Biochemist: The target is a signal transduction histidine kinase dimerisation/phosphoacceptor domain-containing protein.

Target sequence: MAAADPGPPAARDEPWPSAPEERLTRLVHDLRTPLTIVSGFADLLRRRSDLTEEQRAEYLTRLGDAATDLRAILDSERADRLG

Starting nanobody, numbered sequentially: EVQLLESGGGLVQPGGSLRLSCAASGFYFRGSIMSWVRQAPGKGPEWVSGIRGFSGIAYYADSVQGRFTISRDNSKNTLYLQMNSLRAEDTAVYYCAREEDYASYDISDLNNIVSRGQGTLVTVSS

Folding the sequences together gives this model.
């Protein structure tokens, strides 16, 4: 199964800064948005009693996707630092 | 100032392929959900595809699933749409769009769009 091909153009991120202060600034900045999204969907799922089964499943998928963003950011920084 | 500039549109026969590009500037591209939206002649806008910045998770409208591939290069601030197996109903102006990250629970909701370009015309005709 050839599922993970990113497509014709190279899938690339910006290089991580060399200076530790700049790396920390980028790391904190990049983590904020997906963390806020995870928290928002988690809160919504806890508070809303009126969600259909389909809506609940969709919101769980969105939460999982945002959590995957968090992991991707951390993995990218670690790979750059150790490589 | 946010700028989104689409390119790559043109005339193509059914079954053909095109690759659209969007050069982006003036905003936090890496952290932004980006999308393609199209508007066929005489119709309202239709969300086509979206992609998350960090993970690259992609989403597609049912009408294009399996035929179109969205991708991005965060080092070049560029969004792409590879369109294969084109059909007459794919004829439209295609817009590159930035979506609001935080408040959106439905990536396909056009109300999430906070910026879009002027578009590039794709015509699929015999």
């Amino acid at each position: 199964m050839a599922a993970a091909d990113p497509g014709p153009p190279a899938a690339r991120d910006e290089p991580w800064p060399s200076a530790p202060e700049e790396r920390l600034t980028r790391l904190v900045h990049d983590l904020r948005t997906p963390l806020t999204i995870v928290s928002g969907f988690a809160d919504l799922l806890r508070r809303r009693s009126d969600l259909t089964e389909e809506q609940r499943a969709e919101y769980l998928t969105r939460l999982g996707d945002a959590a995957t963003d968090l992991r991707a950011i951390l993995d990218s920084e670690r790979a750059d630092r150790l490589g | 100032e946010v700028q989104l500039l689409e390119s790559g549109g043109g005339l193509v026969q059914p079954g053909g392929s095109l690759r659209l590009s969007c050069a982006a500037s003036g905003f936090y591209f890496r952290g932004s959900i980006m999308s393609w939206v199209r508007q066929a002649p005489g119709k309202g806008p239709e969300w086509v595809s979206g992609i998350r910045g960090f993970s690259g998770i992609a989403y597609y409208a049912d009408s294009v699933q399996g035929r179109f591939t969205i991708s991005r290069d965060n080092s070049k601030n560029t969004l792409y749409l590879q369109m294969n197996s084109l059909r007459a109903e794919d004829t439209a102006v295609y817009y590159c769009a930035r979506e609001e990250d935080y408040a959106s629970y439905d990536i396909s909701d056009l109300n999430n769009i906070v910026s879009r370009g002027q578009g590039t015309l794709v015509t699929v005709s015999s």

Structural biologist: Every structure and effect on binding here comes from computation rather than experiment.

Biochemist: What happens when the binder takes Y28K, R30G, Y59Q and Y105V?

Structural biologist: Binding is predicted to be severely impaired. In the starting binder, Tyr28 and Arg30 of CDR1 bond to the target's Asp30, Tyr59 of CDR2 hydrogen-bonds to its Asp65, and Tyr105 of CDR3 lies against its Phe41 and Leu44. The mutant cannot be placed reliably, and no single mutation can be blamed. The starting design stays.

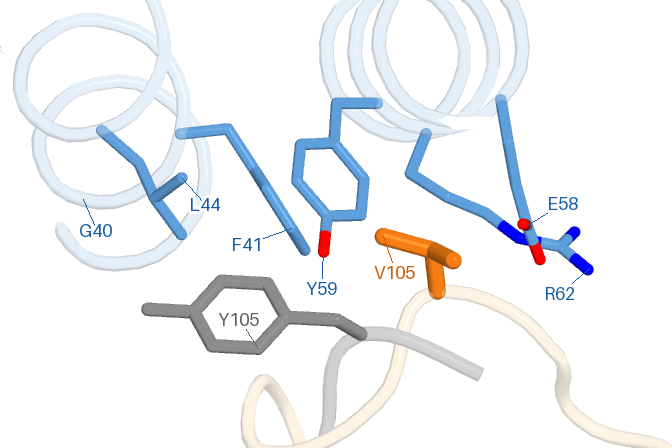
Y105V near target Phe41 and Leu44, with the old side chain gray, the new one orange and target residues blue. Only one of the repeated predictions is pictured each time, with dashes for its possible hydrogen bonds; only those that persist from model to model count as bonds in the text.

Biochemist: What about S104L alone, in CDR3?

Structural biologist: It is predicted to be beneficial. Ser104 has no consistent partner, whereas leucine rests against the target's Phe41, probably burying nonpolar surface that serine cannot cover. A backbone hydrogen bond also appears between binder Asp106 and target Glu58. This becomes the best design so far.

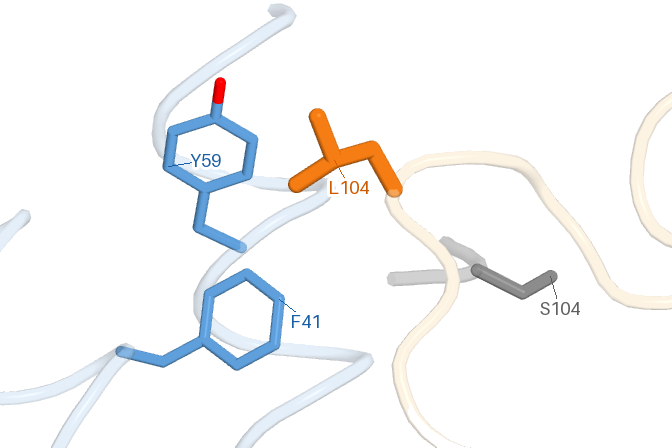
S104L beside target Phe41 and Tyr59, with the old binder laid onto the new pose.

Biochemist: And adding R52K, F54T, G56F and D106T to that?

Structural biologist: That mutant is expected to be a far weaker binder and is dropped. In CDR2, Arg52 forms a salt bridge with target Asp69, while Phe54 sits among target Asp30, Pro34, Asp69 and Ile73. Threonine would cover less of that surface, and lysine offers a different bonding geometry, though there is no dependable model of the new contacts.

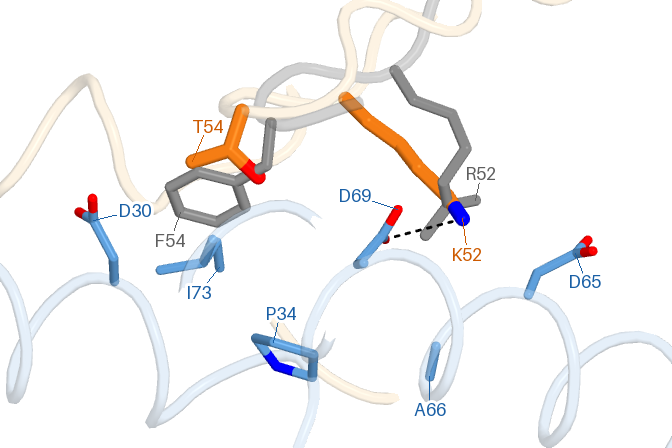
F54T and R52K with target Asp30, Pro34, Asp65, Asp69 and Ile73.

Biochemist: How do I51Y, R52N, A58V and D106R fare?

Structural biologist: They are predicted to be strongly deleterious, leaving the binding mode uncertain. Asparagine cannot replace the charge that binder Arg52 offers target Asp69. Arginine at 106 might relieve repulsion from target Glu58, but any such benefit is hidden in this combination, which is discarded.

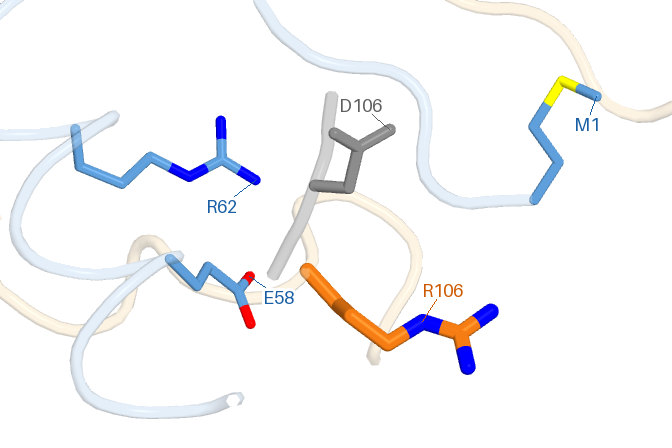
D106R near target Met1, Glu58 and Arg62.

Biochemist: What do Y28V, F54T, Y102F and L104I do?

Structural biologist: They are expected to reduce affinity sharply and are not kept. No trustworthy complex emerges. The binder gives up the ring of Tyr28, which meets target His29, and again that of Phe54. Those losses may matter more than the conservative CDR3 mutations beside target Ile37 and Phe41.

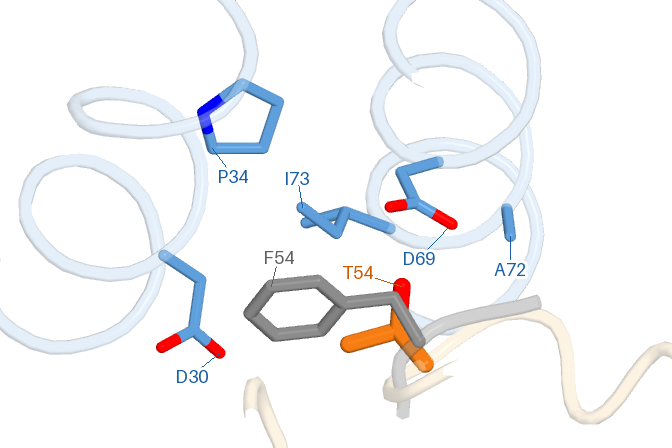
F54T near target Pro34, Asp69 and Ile73, with the mutant laid onto the earlier design's pose.

Biochemist: And R30W with S55R?

Structural biologist: This pair is predicted to impair binding greatly, so it is rejected. Binder Arg30 makes salt bridges with target Glu14 and Asp30, which tryptophan cannot do, and the small Ser55 hydrogen-bonds to target Asp69. Where the replacements would sit is unresolved.

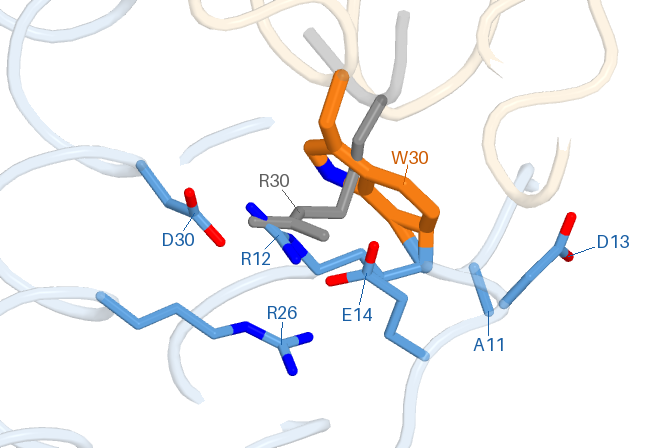
R30W among target Asp13, Glu14, Arg26 and Asp30.

Biochemist: What does Y102N do by itself?

Structural biologist: It is predicted to be neutral. The CDR3 tyrosine touches target Ile37, while asparagine finds no lasting partner. Either that contact is dispensable or gains elsewhere offset it, such as a salt bridge from binder Arg30 to target Asp13. The S104L mutant remains the best design so far.

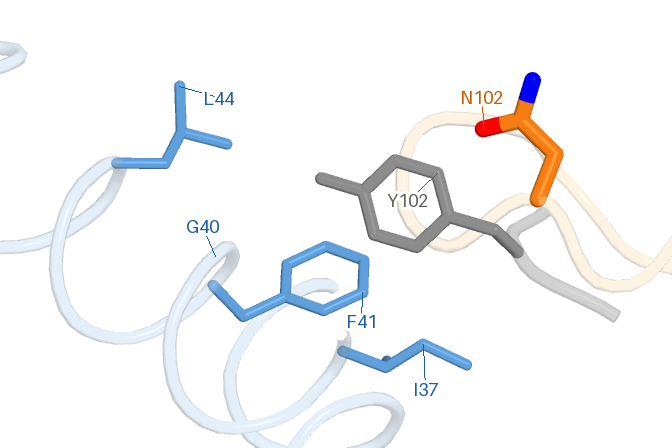
Y102N near target Ile37 and Phe41.

Biochemist: How about E99M, E100S, Y102S and I107P, all in CDR3?

Structural biologist: Together they are expected to enhance affinity, and all are carried forward. Pro107 lies against target Arg62, whereas isoleucine met target Met1. Ser102 gives up the contact with target Ile37, and binder Leu104 now touches Ile37 rather than Phe41. Positions 99 and 100 have no stable contacts before or after. Removing their negative charges may suit this acidic site, and proline may stiffen the loop, but this mutant cannot separate those effects.

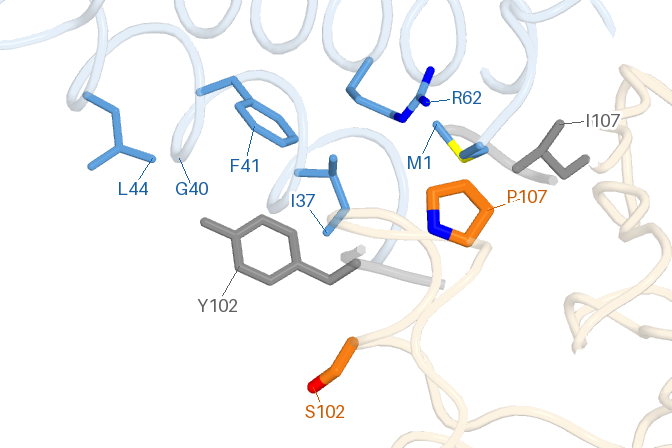
Y102S and I107P with target Met1, Ile37, Phe41 and Arg62.

Biochemist: On that background, what of Y28F, Y59P, L104Y and Y105R?

Structural biologist: A much weaker binder is expected, so none is retained. Tyr104 gains a hydrogen bond to target Asp69, but Phe28 lacks the hydroxyl that bonded to target Asp30, and Pro59 loses hold of target Ala4 and Asp65. Proline may also distort its strand. Arg105 still meets target Phe41 but leaves Ile37.

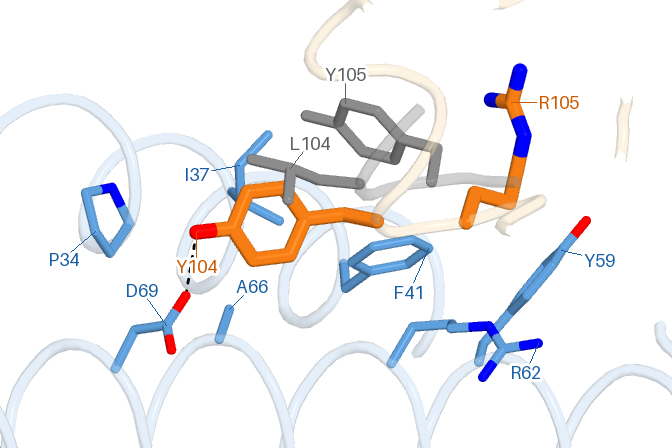
L104Y and Y105R with target Ile37, Phe41, Arg62 and Asp69.

Biochemist: And Y28W, I57V, Y59T and L104Y?

Structural biologist: These are predicted to be deleterious, though less severely, and are set aside. The binder shifts, and Tyr104 again bonds to target Asp69. Trp28 stays against target His29 and Asp30 without a hydrogen bond, while the shorter Val57 and Thr59 no longer reach target Asp65. The new bond apparently cannot make up for the rest.

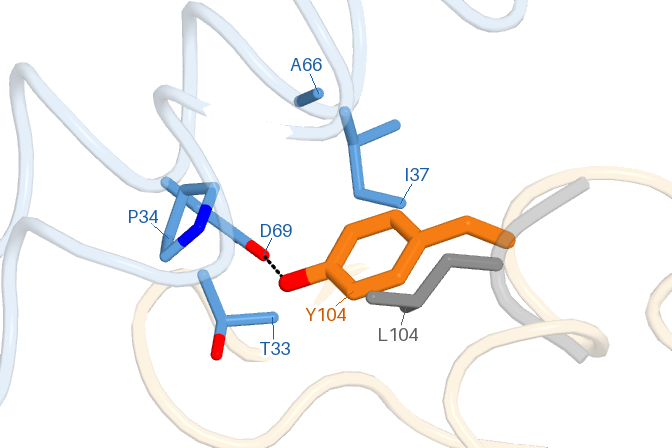
L104Y beside target Ile37, Ala66 and Asp69.

Biochemist: What comes of F54Y with D101R?

Structural biologist: Affinity is expected to fall steeply, and the pair is dropped. Tyr54 hydrogen-bonds to target Asp30 but leaves Pro34 and Asp69, and position 101 trades target Thr33 for His29. The whole binder moves, pulling its Tyr28 away from target His29 and Asp30. The extra hydroxyl may fit poorly in the original site, although Arg101 could also drive the shift.

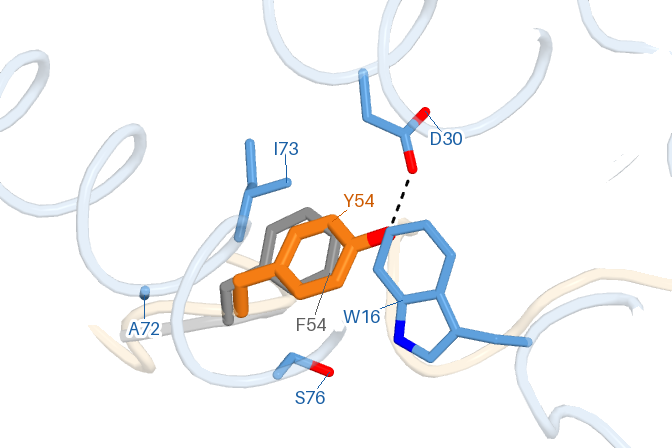
F54Y with target Trp16, Asp30 and Ile73, with the old binder laid onto the new pose.

Biochemist: What if P107I restores the original isoleucine?

Structural biologist: That is predicted to impair binding. Isoleucine only grazes target Arg62, where proline sits snugly, and the binder's framework Ser75 loses its backbone hydrogen bond with target Arg12. This single mutation supports a contribution from proline itself, perhaps through loop shape, so Pro107 stays.

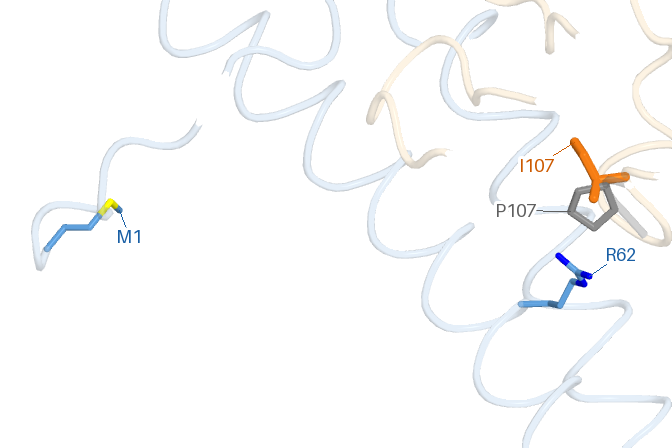
P107I beside target Met1 and Arg62.

Biochemist: How does the binder respond to R52Y and Y59F?

Structural biologist: The pair is predicted to be highly deleterious and is not adopted. It removes the charge that pairs with target Asp69 and the hydroxyl that bonds to target Asp65. No reliable arrangement is found, but aromatic bulk seems a poor substitute for those interactions on this acidic helix.

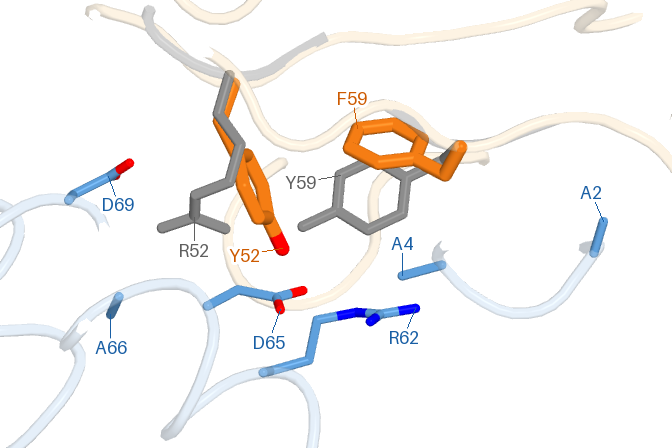
R52Y and Y59F near target Asp65 and Asp69, with the mutant laid onto the earlier design's pose.

Biochemist: What about R30Y, A58Y, L104V and Y105F?

Structural biologist: They are expected to reduce affinity greatly and are left behind. Tyr30 touches target Glu14 but cannot keep arginine's salt bridges to Asp13 and Asp30. Tyr58 meets target Pro8, while alanine's backbone bond to target Asp5 disappears. Val104 and Phe105 still reach target Ile37 and Phe41 respectively, so the polar losses look the likelier cause.

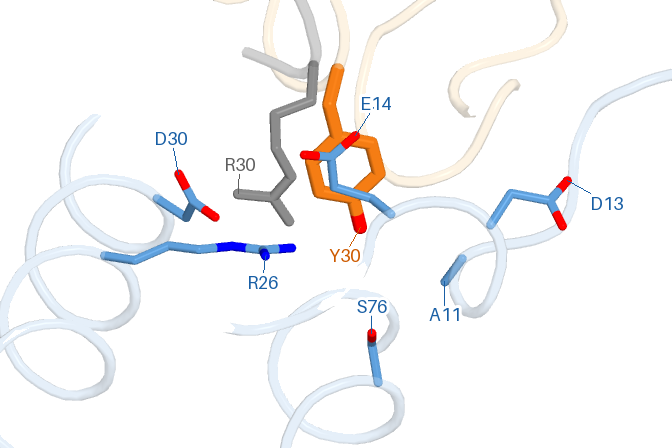
R30Y among target Asp13, Glu14, Arg26 and Asp30.

Biochemist: And A58T, A103G, L104S and Y105T?

Structural biologist: This mutant is expected to be a weaker binder, leaving the best design so far unchanged. Thr105 keeps contact with target Ile37 and Phe41, but Ser104 leaves Ile37 and, like Gly103, merely brushes Phe41. Thr58 loses the backbone bond to target Asp5. Reduced nonpolar coverage and a looser CDR3 could both contribute.

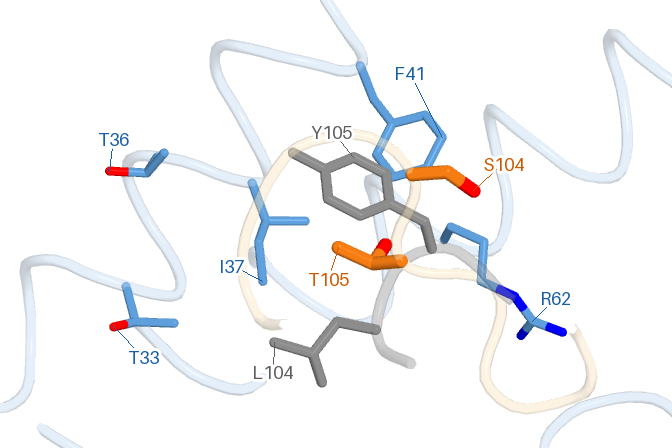
Y105T and L104S near target Ile37 and Phe41.

Biochemist: What happens with R52K, F54Y, S55Q and I57F in CDR2?

Structural biologist: They are predicted to impair binding severely and are discarded. The original residues fit closely along target Asp65, Thr68, Asp69 and Ile73. Enlarging positions 54, 55 and 57 might crowd that helix, though the mutant's placement is too uncertain to show it.

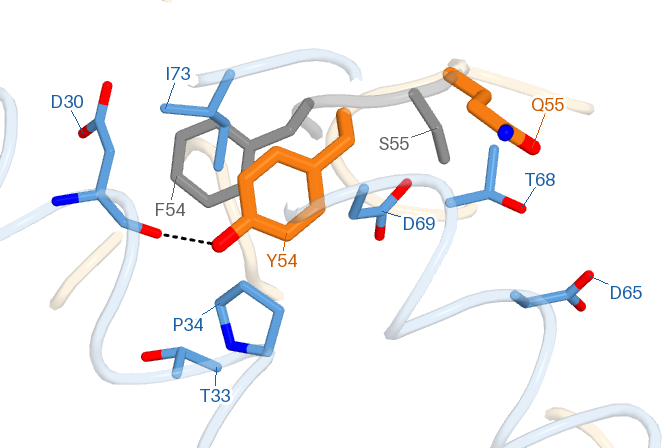
F54Y and S55Q with target Asp30, Thr68, Asp69 and Ile73.

Biochemist: And F54R with Y105L?

Structural biologist: A far weaker binder is expected, with no convincing docked structure, so neither is kept. Both mutations remove aromatic rings, one from target Pro34 and Ile73, the other from target Ile37 and Phe41. Despite the nearby aspartates, arginine may be ill suited to the partly nonpolar site of binder Phe54.

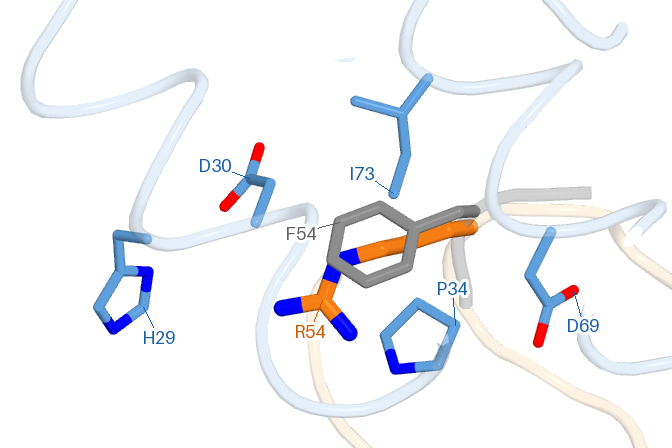
F54R among target Asp30, Pro34, Asp69 and Ile73.

Biochemist: What does S55R do alone?

Structural biologist: It is predicted to be strongly deleterious, so serine stays. Ser55 nestles against target Thr68 and Asp69, with side-chain and backbone hydrogen bonds to the latter. The mutant has no well-defined pose, but arginine is probably too large here despite its complementary charge. This mutation could also explain the earlier result with R30W, leaving the tryptophan's own effect unknown.

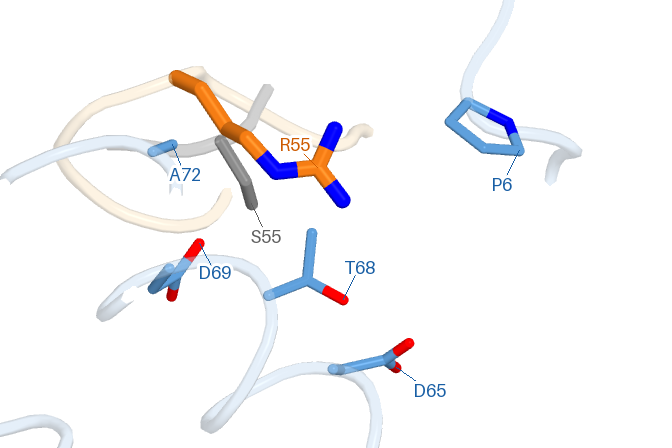
S55R near target Asp65, Thr68 and Asp69.

Biochemist: How about Y28T and S32T in CDR1?

Structural biologist: They are predicted to improve binding, and both are kept. Thr28 gives up tyrosine's contacts with target His29 and Asp30, and position 32 has no regular partner either way. Binder Asn74 gains contact with target Asp13, while Arg30 loses its salt bridge to that residue. These contacts do not explain the gain.

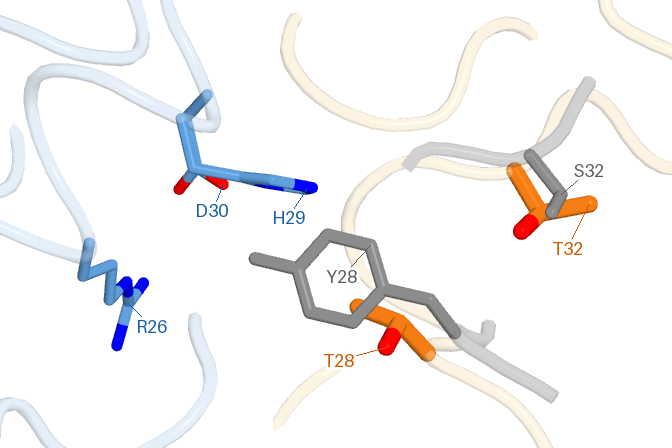
Y28T and S32T with target Arg26, His29 and Asp30.

Biochemist: Which design is best overall?

Structural biologist: The one carrying Y28T, S32T, E99M, E100S, Y102S, S104L and I107P. It is expected to be a much stronger binder than the starting nanobody, and its interface is modelled with confidence.

Final sequence: EVQLLESGGGLVQPGGSLRLSCAASGFTFRGTIMSWVRQAPGKGPEWVSGIRGFSGIAYYADSVQGRFTISRDNSKNTLYLQMNSLRAEDTAVYYCARMSDSALYDPSDLNNIVSRGQGTLVTVSS

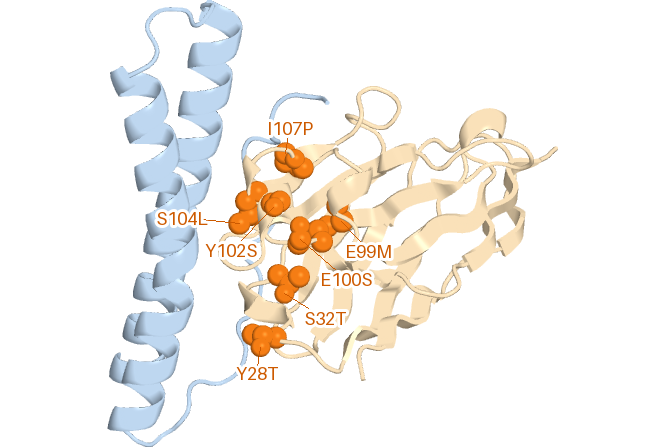
The final complex, with the target pale blue, the binder pale orange and side chains that differ from the start as orange spheres.

Biochemist: So what does this target want from a binder?

Structural biologist: The predictions favor a CDR2 matched to the target's acidic helix: positively charged Arg52 and small, polar Ser55 for Asp69, the Tyr59 hydroxyl for Asp65, aliphatic Ile57 beside Thr68, and aromatic Phe54 between Pro34 and Ile73. In CDR1 they favor Arg30, paired with target Glu14 and Asp30, while a ring at 28 is dispensable, at least alongside Thr32. In CDR3 they favor hydrophobic Leu104 and Tyr105 over the target's Ile37 and Phe41 patch, and Pro107 against its Arg62. Backbone bonds from binder Ala58, Asn74 and Ser75 also hold the target's N-terminal loop.

They argue against arginine at 55 and a return to serine at 104 or isoleucine at 107, each seen in isolation. They also disfavor replacing Arg30, Arg52, Phe54, Tyr59 or Tyr105 in the binder, although that evidence comes only from combined mutations.